Student: Which surface does this antibody Fv cover on its target, a gluconate 2-dehydrogenase subunit 3 family protein from Alteromonadaceae? Here are the sequences.

Target: MNMSRRDALKTLMLGSGVALASSSLLSVANRVYAAVAKGEAMDLAFLKADQAKDIELMTHIILPKSAELPGAQDVAIVPFIDAVYAKLMSAEEQEKFLRGLSLVQKQFREEQGASFSQASEDARVSFISALYNLPESDKWETLKLIDLSQAPAGKEDIYHLYHFLFNLRALTLEGYFNSELVGESVTAYLPVPGPYDADMTIDENTRVWSIN

Starting Fv: VH: QVQLTESGPGLVAPSQSLSITCTVSGFLLSYSAVHWVRQPPGKGLEWLVVIRGGGITSYNSALKSRLSISKDNSKSQVFLKMNSLQTDDTAMYYCARGKELSYWGQGTTLTVSS VL: DIELTQSPATLSVTPGDSVSLSCRASQSVDDELHWYQQKSHESPRLLIKYATESMSGIPSRFSGSGSGTDFTLSINSVETEDFGMYFCQQSDDDTFTFGGGTKLEIK

Here is the predicted structure of the unmutated complex.
Amino acid sequence: MNMSRRDALKTLMLGSGVALASSSLLSVANRVYAAVAKGEAMDLAFLKADQAKDIELMTHIILPKSAELPGAQDVAIVPFIDAVYAKLMSAEEQEKFLRGLSLVQKQFREEQGASFSQASEDARVSFISALYNLPESDKWETLKLIDLSQAPAGKEDIYHLYHFLFNLRALTLEGYFNSELVGESVTAYLPVPGPYDADMTIDENTRVWSIN
Amino acid sequence: QVQLTESGPGLVAPSQSLSITCTVSGFLLSYSAVHWVRQPPGKGLEWLVVIRGGGITSYNSALKSRLSISKDNSKSQVFLKMNSLQTDDTAMYYCARGKELSYWGQGTTLTVSS
Amino acid sequence: DIELTQSPATLSVTPGDSVSLSCRASQSVDDELHWYQQKSHESPRLLIKYATESMSGIPSRFSGSGSGTDFTLSINSVETEDFGMYFCQQSDDDTFTFGGGTKLEIK
């Protein structure tokens, strides 16, 4: 059996032990990004428009644009996430994601007195950053929790909240690095050839983890 | 659930400027192209302009010097401006979604008359 | 700009007739041609996208064919609600040109 180490490492791990093949994710990304670039009408298949707007704003916080490098706003991340959930995720996984989104929206409204999309950018950034910025011990417990196939009794809210946040970040990063724009731009600014590494990456230490 | 709705001034004097707004719902402007198309009374359809999800625009070459399009993604609004109006600019003005124009608004009438 | 020539300009028929509407492009637009119906006092409605793809909810009596420069919209057994204007449009380049239209009217 000639299974390469690259093939074994080419999966995206999501909450509840879900694993998606990178080839499937790339196929979805290529179709979605081409359609958006061509200006084709692409209907949301999973998200409602108001849900998609809130997720869009969250992705801009996860991967902000800088003067030097593109951000999530330069890539059709939300149509990519929508298509992944519509085509590759079960109804149960779809429900977990939407329940977690609803909890973020509810918590934001309770703390800020306004809906997520109507609030100031500073309020959104502070709120989302606080959710992702957990103490190290809480990060490990949260990762163990969301890896369960179902929420434990008495932990439904924290399970769904962090299941959503984990999957949102994972898919935002996947969609970003599967884009042709990022490959062209990152290659132009980083003279080292090949894939993104830890010393030069915009996704691990400068953009995503700075929120953490 | 996709909807587009045009709003504009209705009546404008010659040489003035048109400003009309397309308000959309059921989709995000960040990822969808929106076109403007007009139809003079009793005549055919004339494509005017597109603004794409990423903000890239293309204009009808005959009208380009008088047209400008912009949008506000957060307000779900697309704005069309046309300068130096003449009486033959009298038409129904539509906004439509996607390059295959799969969804249309009801249109807003512009009359250019002194 | 790519010109689209529609023929005939007017087509007078009796309900139950089958008809074909022609759209010719001045240069190849591959399959990037779309067909619209417009009834009196209504917005246009997309019938067929990409030359042959019927939109959801469009009656099966409508069909599109052709590629390159010559395109046809066919209506099998015209019904009274089908009378109105029919337009073609290309999306192969950034001019998005419409044809002049064909009026389908009752004889």
């Amino acid at each position: 059996m000639n299974m390469s180490r690259r093939d074994a490492l080419k999966t995206l791990m999501l909450g509840s032990g879900v694993a998606l093949a990178s080839s499937s994710l790339l196929s979805v990304a290529n179709r979605v990004y081409a359609a958006v670039a061509k200006g084709e009408a692409m209907d949301l298949a999973f998200l409602k428009a108001d849900q998609a707007k809130d997720i869009e704003l969250m992705t801009h916080i996860i991967l902000p644009k800088s003067a030097e490098l593109p951000g999530a706003q330069d890539v059709a991340i939300v149509p990519f996430i929508d298509a992944v959930y519509a085509k590759l995720m079960s109804a149960e996984e779809q429900e977990k994601f939407l329940r977690g989104l609803s909890l973020v929206q509810k918590q934001f409204r309770e703390e800020q007195g306004a809906s997520f999309s109507q609030a100031s950018e500073d309020a959104r950034v502070s709120f989302i950053s606080a959710l992702y910025n957990l103490p190290e011990s809480d990060k490990w417990e949260t990762l163990k929790l969301i890896d369960l196939s179902q929420a434990p009794a008495g932990k439904e809210d924290i399970y769904h909240l962090y299941h959503f946040l984990f999957n949102l970040r994972a898919l935002t990063l996947e969609g970003y690095f599967n884009s042709e724009l990022v490959g062209e731009s990152v290659t132009a600014y980083l003279p080292v050839p090949g894939p993104y590494d830890a010393d030069m990456t915009i996704d691990e230490n400068t953009r995503v983890w700075s929120i953490n | 659930q996709v909807q587009l709705t045009e709003s504009g001034p209705g009546l404008v004097a010659p040489s003035q400027s048109l400003s009309i707004t397309c308000t959309v719902s059921g989709f995000l402007l960040s990822y969808s192209a929106v076109h403007w198309v007009r139809q003079p009374p009793g005549k055919g359809l004339e494509w005017l302009v597109v603004i794409r999800g990423g903000g890239i625009t293309s204009y009808n070459s005959a009208l380009k010097s008088r047209l400008s399009i912009s949008k506000d993604n957060s307000k779900s609004q697309v704005f069309l401006k046309m300068n130096s109006l003449q009486t033959d600019d009298t038409a129904m003005y539509y906004c439509a979604r996607g390059k295959e124009l799969s969804y249309w608004g009801q249109g807003t009438t512009l009359t250019v008359s002194s | 700009d790519i010109e689209l020539t529609q023929s005939p300009a007017t087509l007078s028929v009796t309900p139950g007739d089958s008809v074909s509407l022609s759209c010719r492009a001045s240069q190849s637009v591959d399959d990037e041609l779309h067909w619209y119906q417009q009834k009196s006092h209504e917005s246009p409605r997309l019938l067929i996208k990409y030359a042959t793809e019927s939109m959801s909810g469009i009656p099966s009596r409508f069909s599109g064919s052709g590629s390159g420069t010559d395109f046809t919209l066919s209506i099998n057994s015209v019904e009274t609600e089908d009378f109105g204007m029919y337009f073609c449009q290309q999306s192969d380049d950034d001019t998005f040109t419409f044809g002049g239209g064909t009026k389908l009217e009752i004889k």

Tutor: It covers a target loop running from G39 to L44, helical residues including A52, K53 and E56, and a patch from Q73 to P79. Numbering is sequential along each chain, with HC marking the antibody's heavy chain and LC its light chain. All structures and binding effects here come from prediction, not laboratory measurement.

Student: What does HC E100D do?

Tutor: It brings a large predicted loss. E100, in CDR-H3, hydrogen-bonds to the backbone of target A41, whereas the variant cannot be placed on the target with confidence. Aspartate keeps the charge but is one carbon shorter, so it probably cannot reach. The starting design remains the running best.

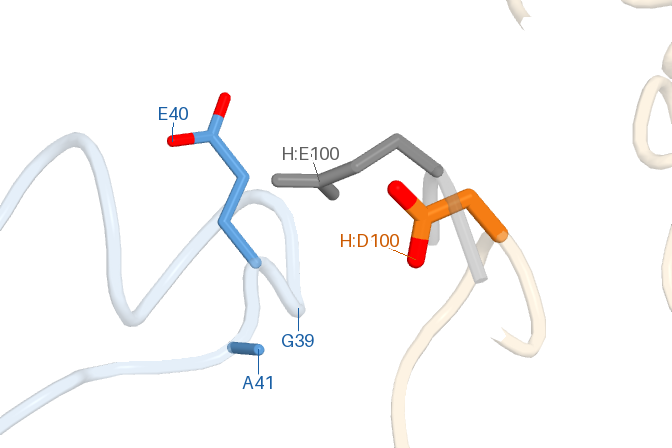
HC E100D beside target G39, E40 and A41, with the old side chain gray, the new one orange and target residues blue. Dashes in these pictures mark polar contacts in a single prediction; only those that persist from model to model count as bonds in the text.

Student: And HC S32N, in CDR-H1?

Tutor: That variant is expected to be a stronger binder. Serine has no consistent target contact, while asparagine rests against target M42 and hydrogen-bonds to its backbone. The longer amide side chain seems to bridge a gap that serine leaves open. This becomes the running best.

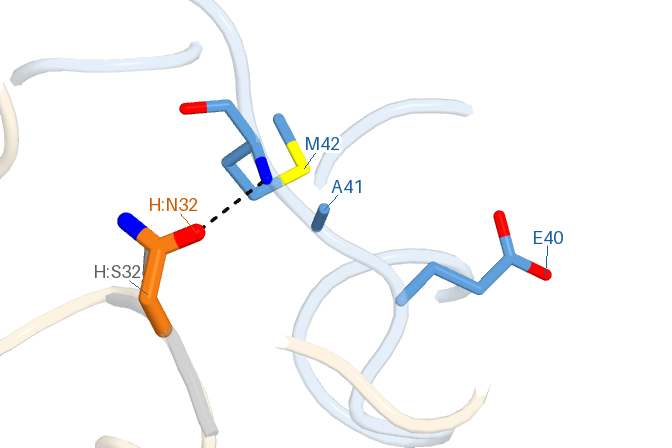
HC S32N with target E40, A41 and M42.

Student: What about HC L101F?

Tutor: Predicted binding is essentially unchanged. Neither leucine nor phenylalanine at this CDR-H3 position keeps contact with the target, so the ring apparently has nothing to engage. Leucine stays.

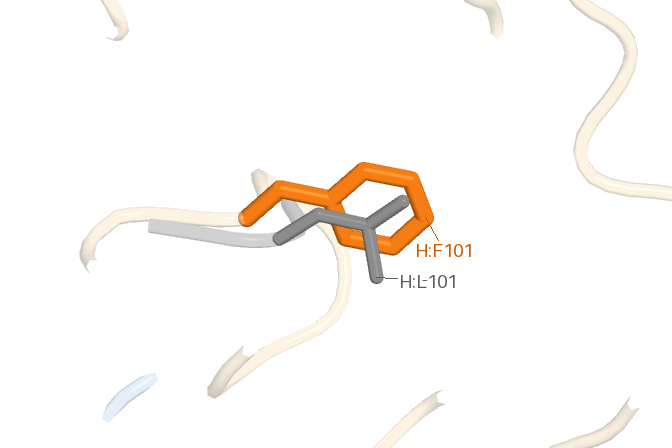
HC L101F, with no target residue near enough to draw.

Student: How does HC G98L fare in the same loop?

Tutor: It is expected to be a much weaker binder. The glycine just grazes target G39, E40 and A41, and with leucine the model finds no reliable binding arrangement. A side chain here may crowd the target loop, or CDR-H3 may need glycine's backbone freedom. We keep G98.

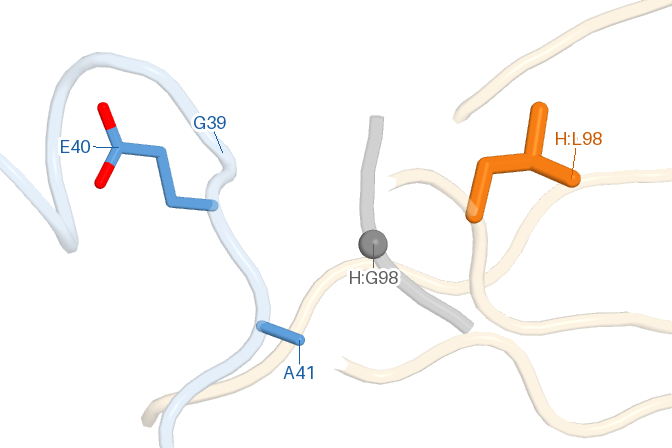
HC G98L, overlaid on the earlier design's pose, with target G39, E40 and A41.

Student: What happens with LC Y50L?

Tutor: The predicted loss is large. This CDR-L2 tyrosine only brushes target E40, yet the leucine variant has no dependable placement. So light a contact hardly explains that, though the ring might support neighbouring CDR-H3. Tyrosine is retained.

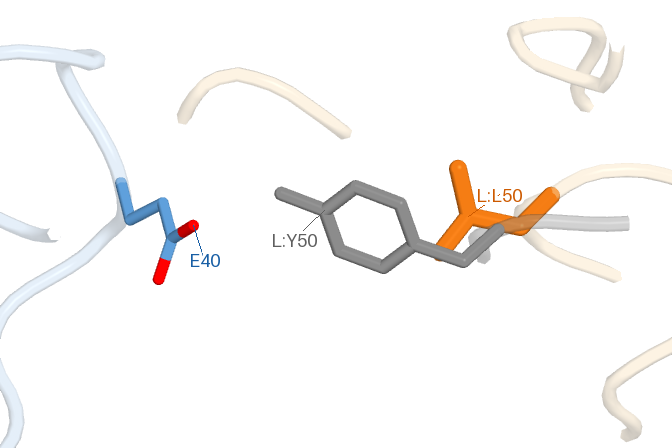
LC Y50L with target E40.

Student: And HC Y31E, in CDR-H1?

Tutor: A much weaker binder is expected. Tyrosine hydrogen-bonds to target E56 and lies against it and target A76, V78 and P79. With glutamate, the position of the antibody becomes uncertain. The substitution removes a ring from a largely nonpolar patch and probably sets a negative charge near another, so it is dropped.

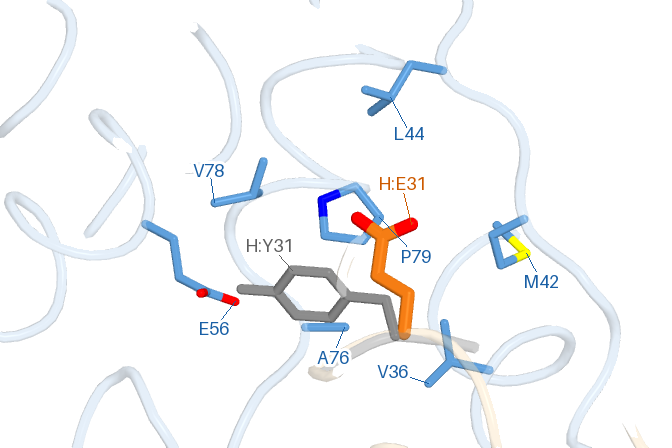
HC Y31E among target V36, M42, L44, E56, A76, V78 and P79.

Student: What does HC G26Y give?

Tutor: It gives a large predicted loss. Glycine and tyrosine both merely skim target A49, so the contacts offer no explanation. Glycine can adopt backbone angles that other residues resist, which may matter here at the start of CDR-H1. The running best keeps it.

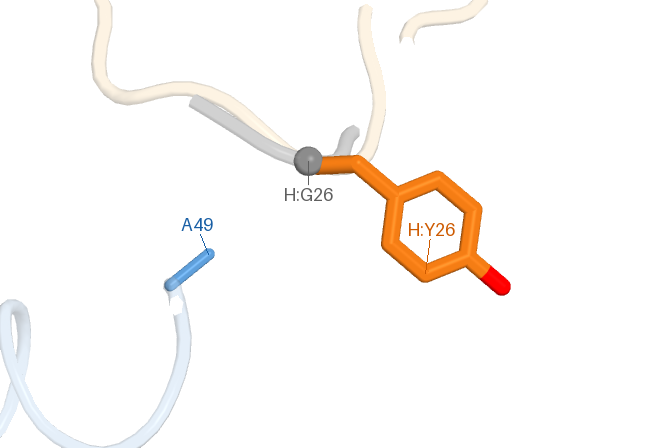
HC G26Y near target A49.

Student: And HC S30G, further along that loop?

Tutor: This variant is expected to be a far weaker binder. The serine hydrogen-bonds to target E56, while glycine holds no lasting contact. A hydroxyl is a good donor for a carboxylate, so its removal is the likely cause, perhaps along with a floppier loop. S30 stays.

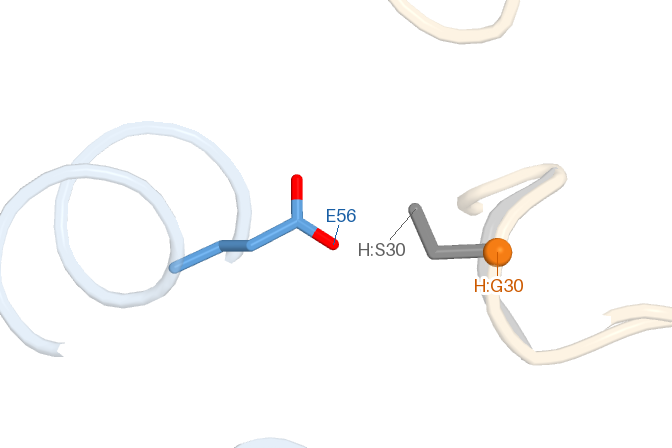
HC S30G with target E56.

Student: How about HC N32H?

Tutor: The prediction is a large loss. Asparagine contacts target M42 and bonds to its backbone, but histidine leaves the complex without a trustworthy arrangement. Histidine can also donate a hydrogen bond, so size and geometry probably decide: serine seems too short and the ring too bulky. Asparagine remains.

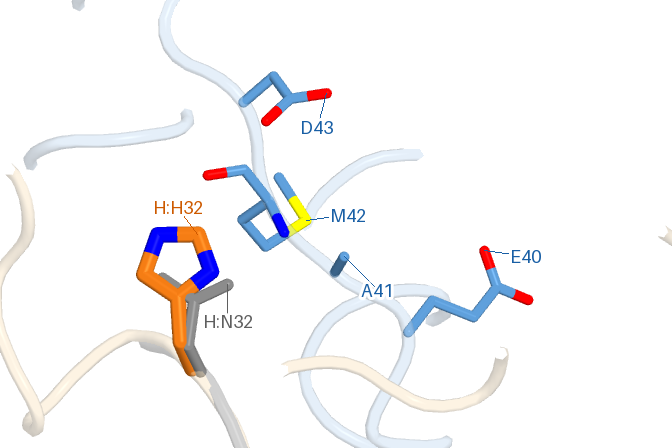
HC N32H, overlaid on the earlier design's pose, with target E40, A41, M42 and D43.

Student: What comes of HC G54L, in CDR-H2?

Tutor: A predicted gain. Glycine has no regular contact there, whereas leucine settles against target D74. Leucine cannot pair with that charge, so the benefit presumably comes from covering more surface. The running best now carries HC S32N+G54L.

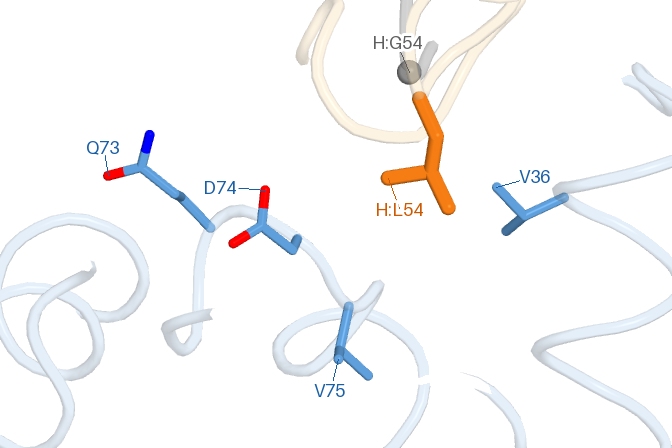
HC G54L with target V36, Q73, D74 and V75.

Student: And HC L101M?

Tutor: It is expected to bind about as well as the running best. Methionine, like leucine and phenylalanine, makes no sustained contact, suggesting that this position tolerates various hydrophobic side chains. Elsewhere, HC L54 picks up target V75 without a clear benefit. The substitution is not kept.

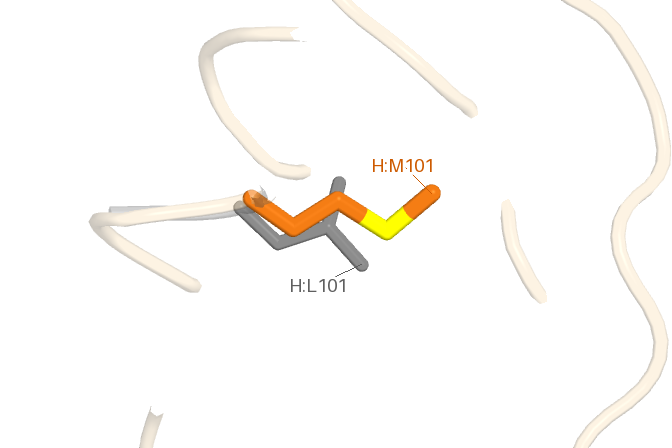
HC L101M, with no target residue within drawing range.

Student: What about LC E53Q, in CDR-L2?

Tutor: No real change is predicted. Neither side chain engages the target consistently, so this charge seems to matter little. HC L54 again contacts target V75, and the running best stands.

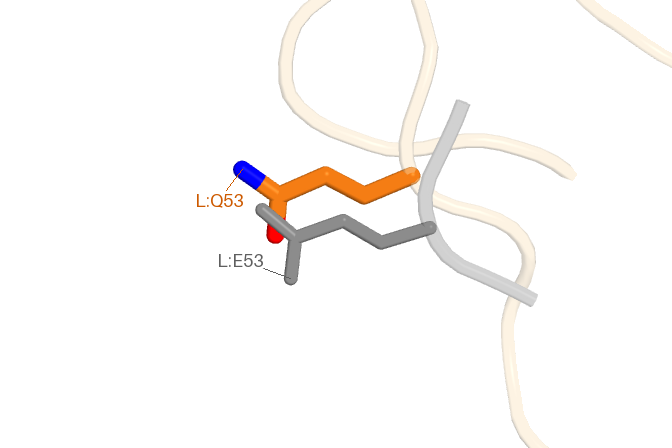
LC E53Q, with no target residue close enough to show.

Student: How does HC S102D turn out?

Tutor: It is expected to be a stronger binder. Serine and aspartate at this CDR-H3 position both touch target A41 only lightly, but HC R97 regains a hydrogen bond to the target M42 backbone that it makes in the starting design. The aspartate may help orient that arginine, an indirect effect. It joins the running best.

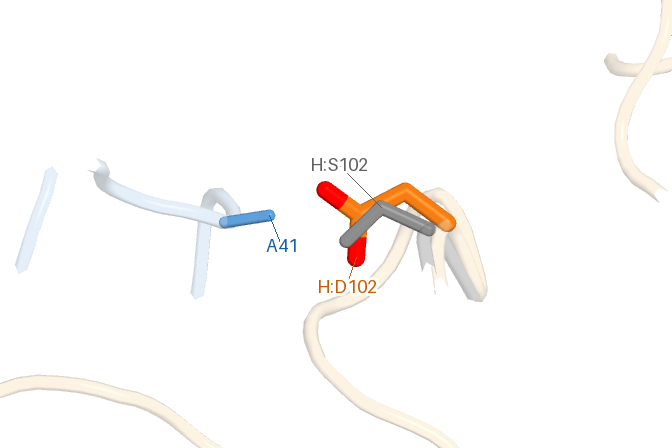
HC S102D beside target A41.

Student: And HC G98N?

Tutor: That is a large predicted loss. Asparagine presses against target G39, E40 and A41, which glycine only grazes. HC K99 gains a salt bridge with target E40, and HC Y31 gains contacts with target V36 and V78. However, HC N32 loses both its hydrogen bond and its packing with target M42, and HC L54 leaves target D74. As with leucine, a side chain here seems to disturb the fit, and the new contacts do not compensate. Glycine stays.

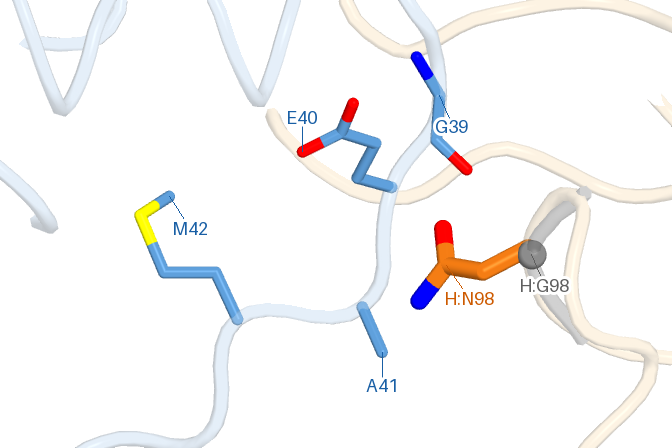
HC G98N with target G39, E40, A41 and M42.

Student: Which design is best overall?

Tutor: HC S32N+G54L+S102D, which has a confidently modelled interface and is expected to be a much stronger binder than the start.

Its sequence: VH: QVQLTESGPGLVAPSQSLSITCTVSGFLLSYNAVHWVRQPPGKGLEWLVVIRGLGITSYNSALKSRLSISKDNSKSQVFLKMNSLQTDDTAMYYCARGKELDYWGQGTTLTVSS VL: DIELTQSPATLSVTPGDSVSLSCRASQSVDDELHWYQQKSHESPRLLIKYATESMSGIPSRFSGSGSGTDFTLSINSVETEDFGMYFCQQSDDDTFTFGGGTKLEIK

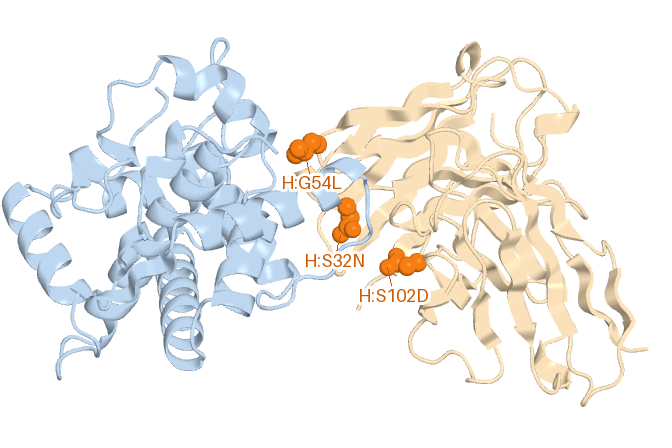
The whole final complex, with the target pale blue, the binder pale orange and side chains that differ from the start as orange spheres.

Student: So what does this target want from a binder?

Tutor: The predictions favor hydrogen bonds to the backbone of its loop. HC N32 and R97 bond to target M42, the long glutamate at HC 100 to target A41, and the HC K99 backbone to target G39. HC R97 also forms a salt bridge with target D43, and an aspartate at HC 102 may support it.

Around that core, they favor a hydroxyl at HC 30 for target E56 and hydrophobic packing from three residues. HC L28 meets target A52, K53 and E56, and HC L54 covers target D74 and V75. The ring of HC Y31 lies against target M42, L44 and P79 in the final model.

They argue against replacing the glycines at HC 26 and 98, shortening HC E100, removing the HC S30 hydroxyl, putting histidine at HC 32 or glutamate at HC 31, and trading LC Y50 for leucine. The substitutions tried at HC 101 and LC 53 make little predicted difference.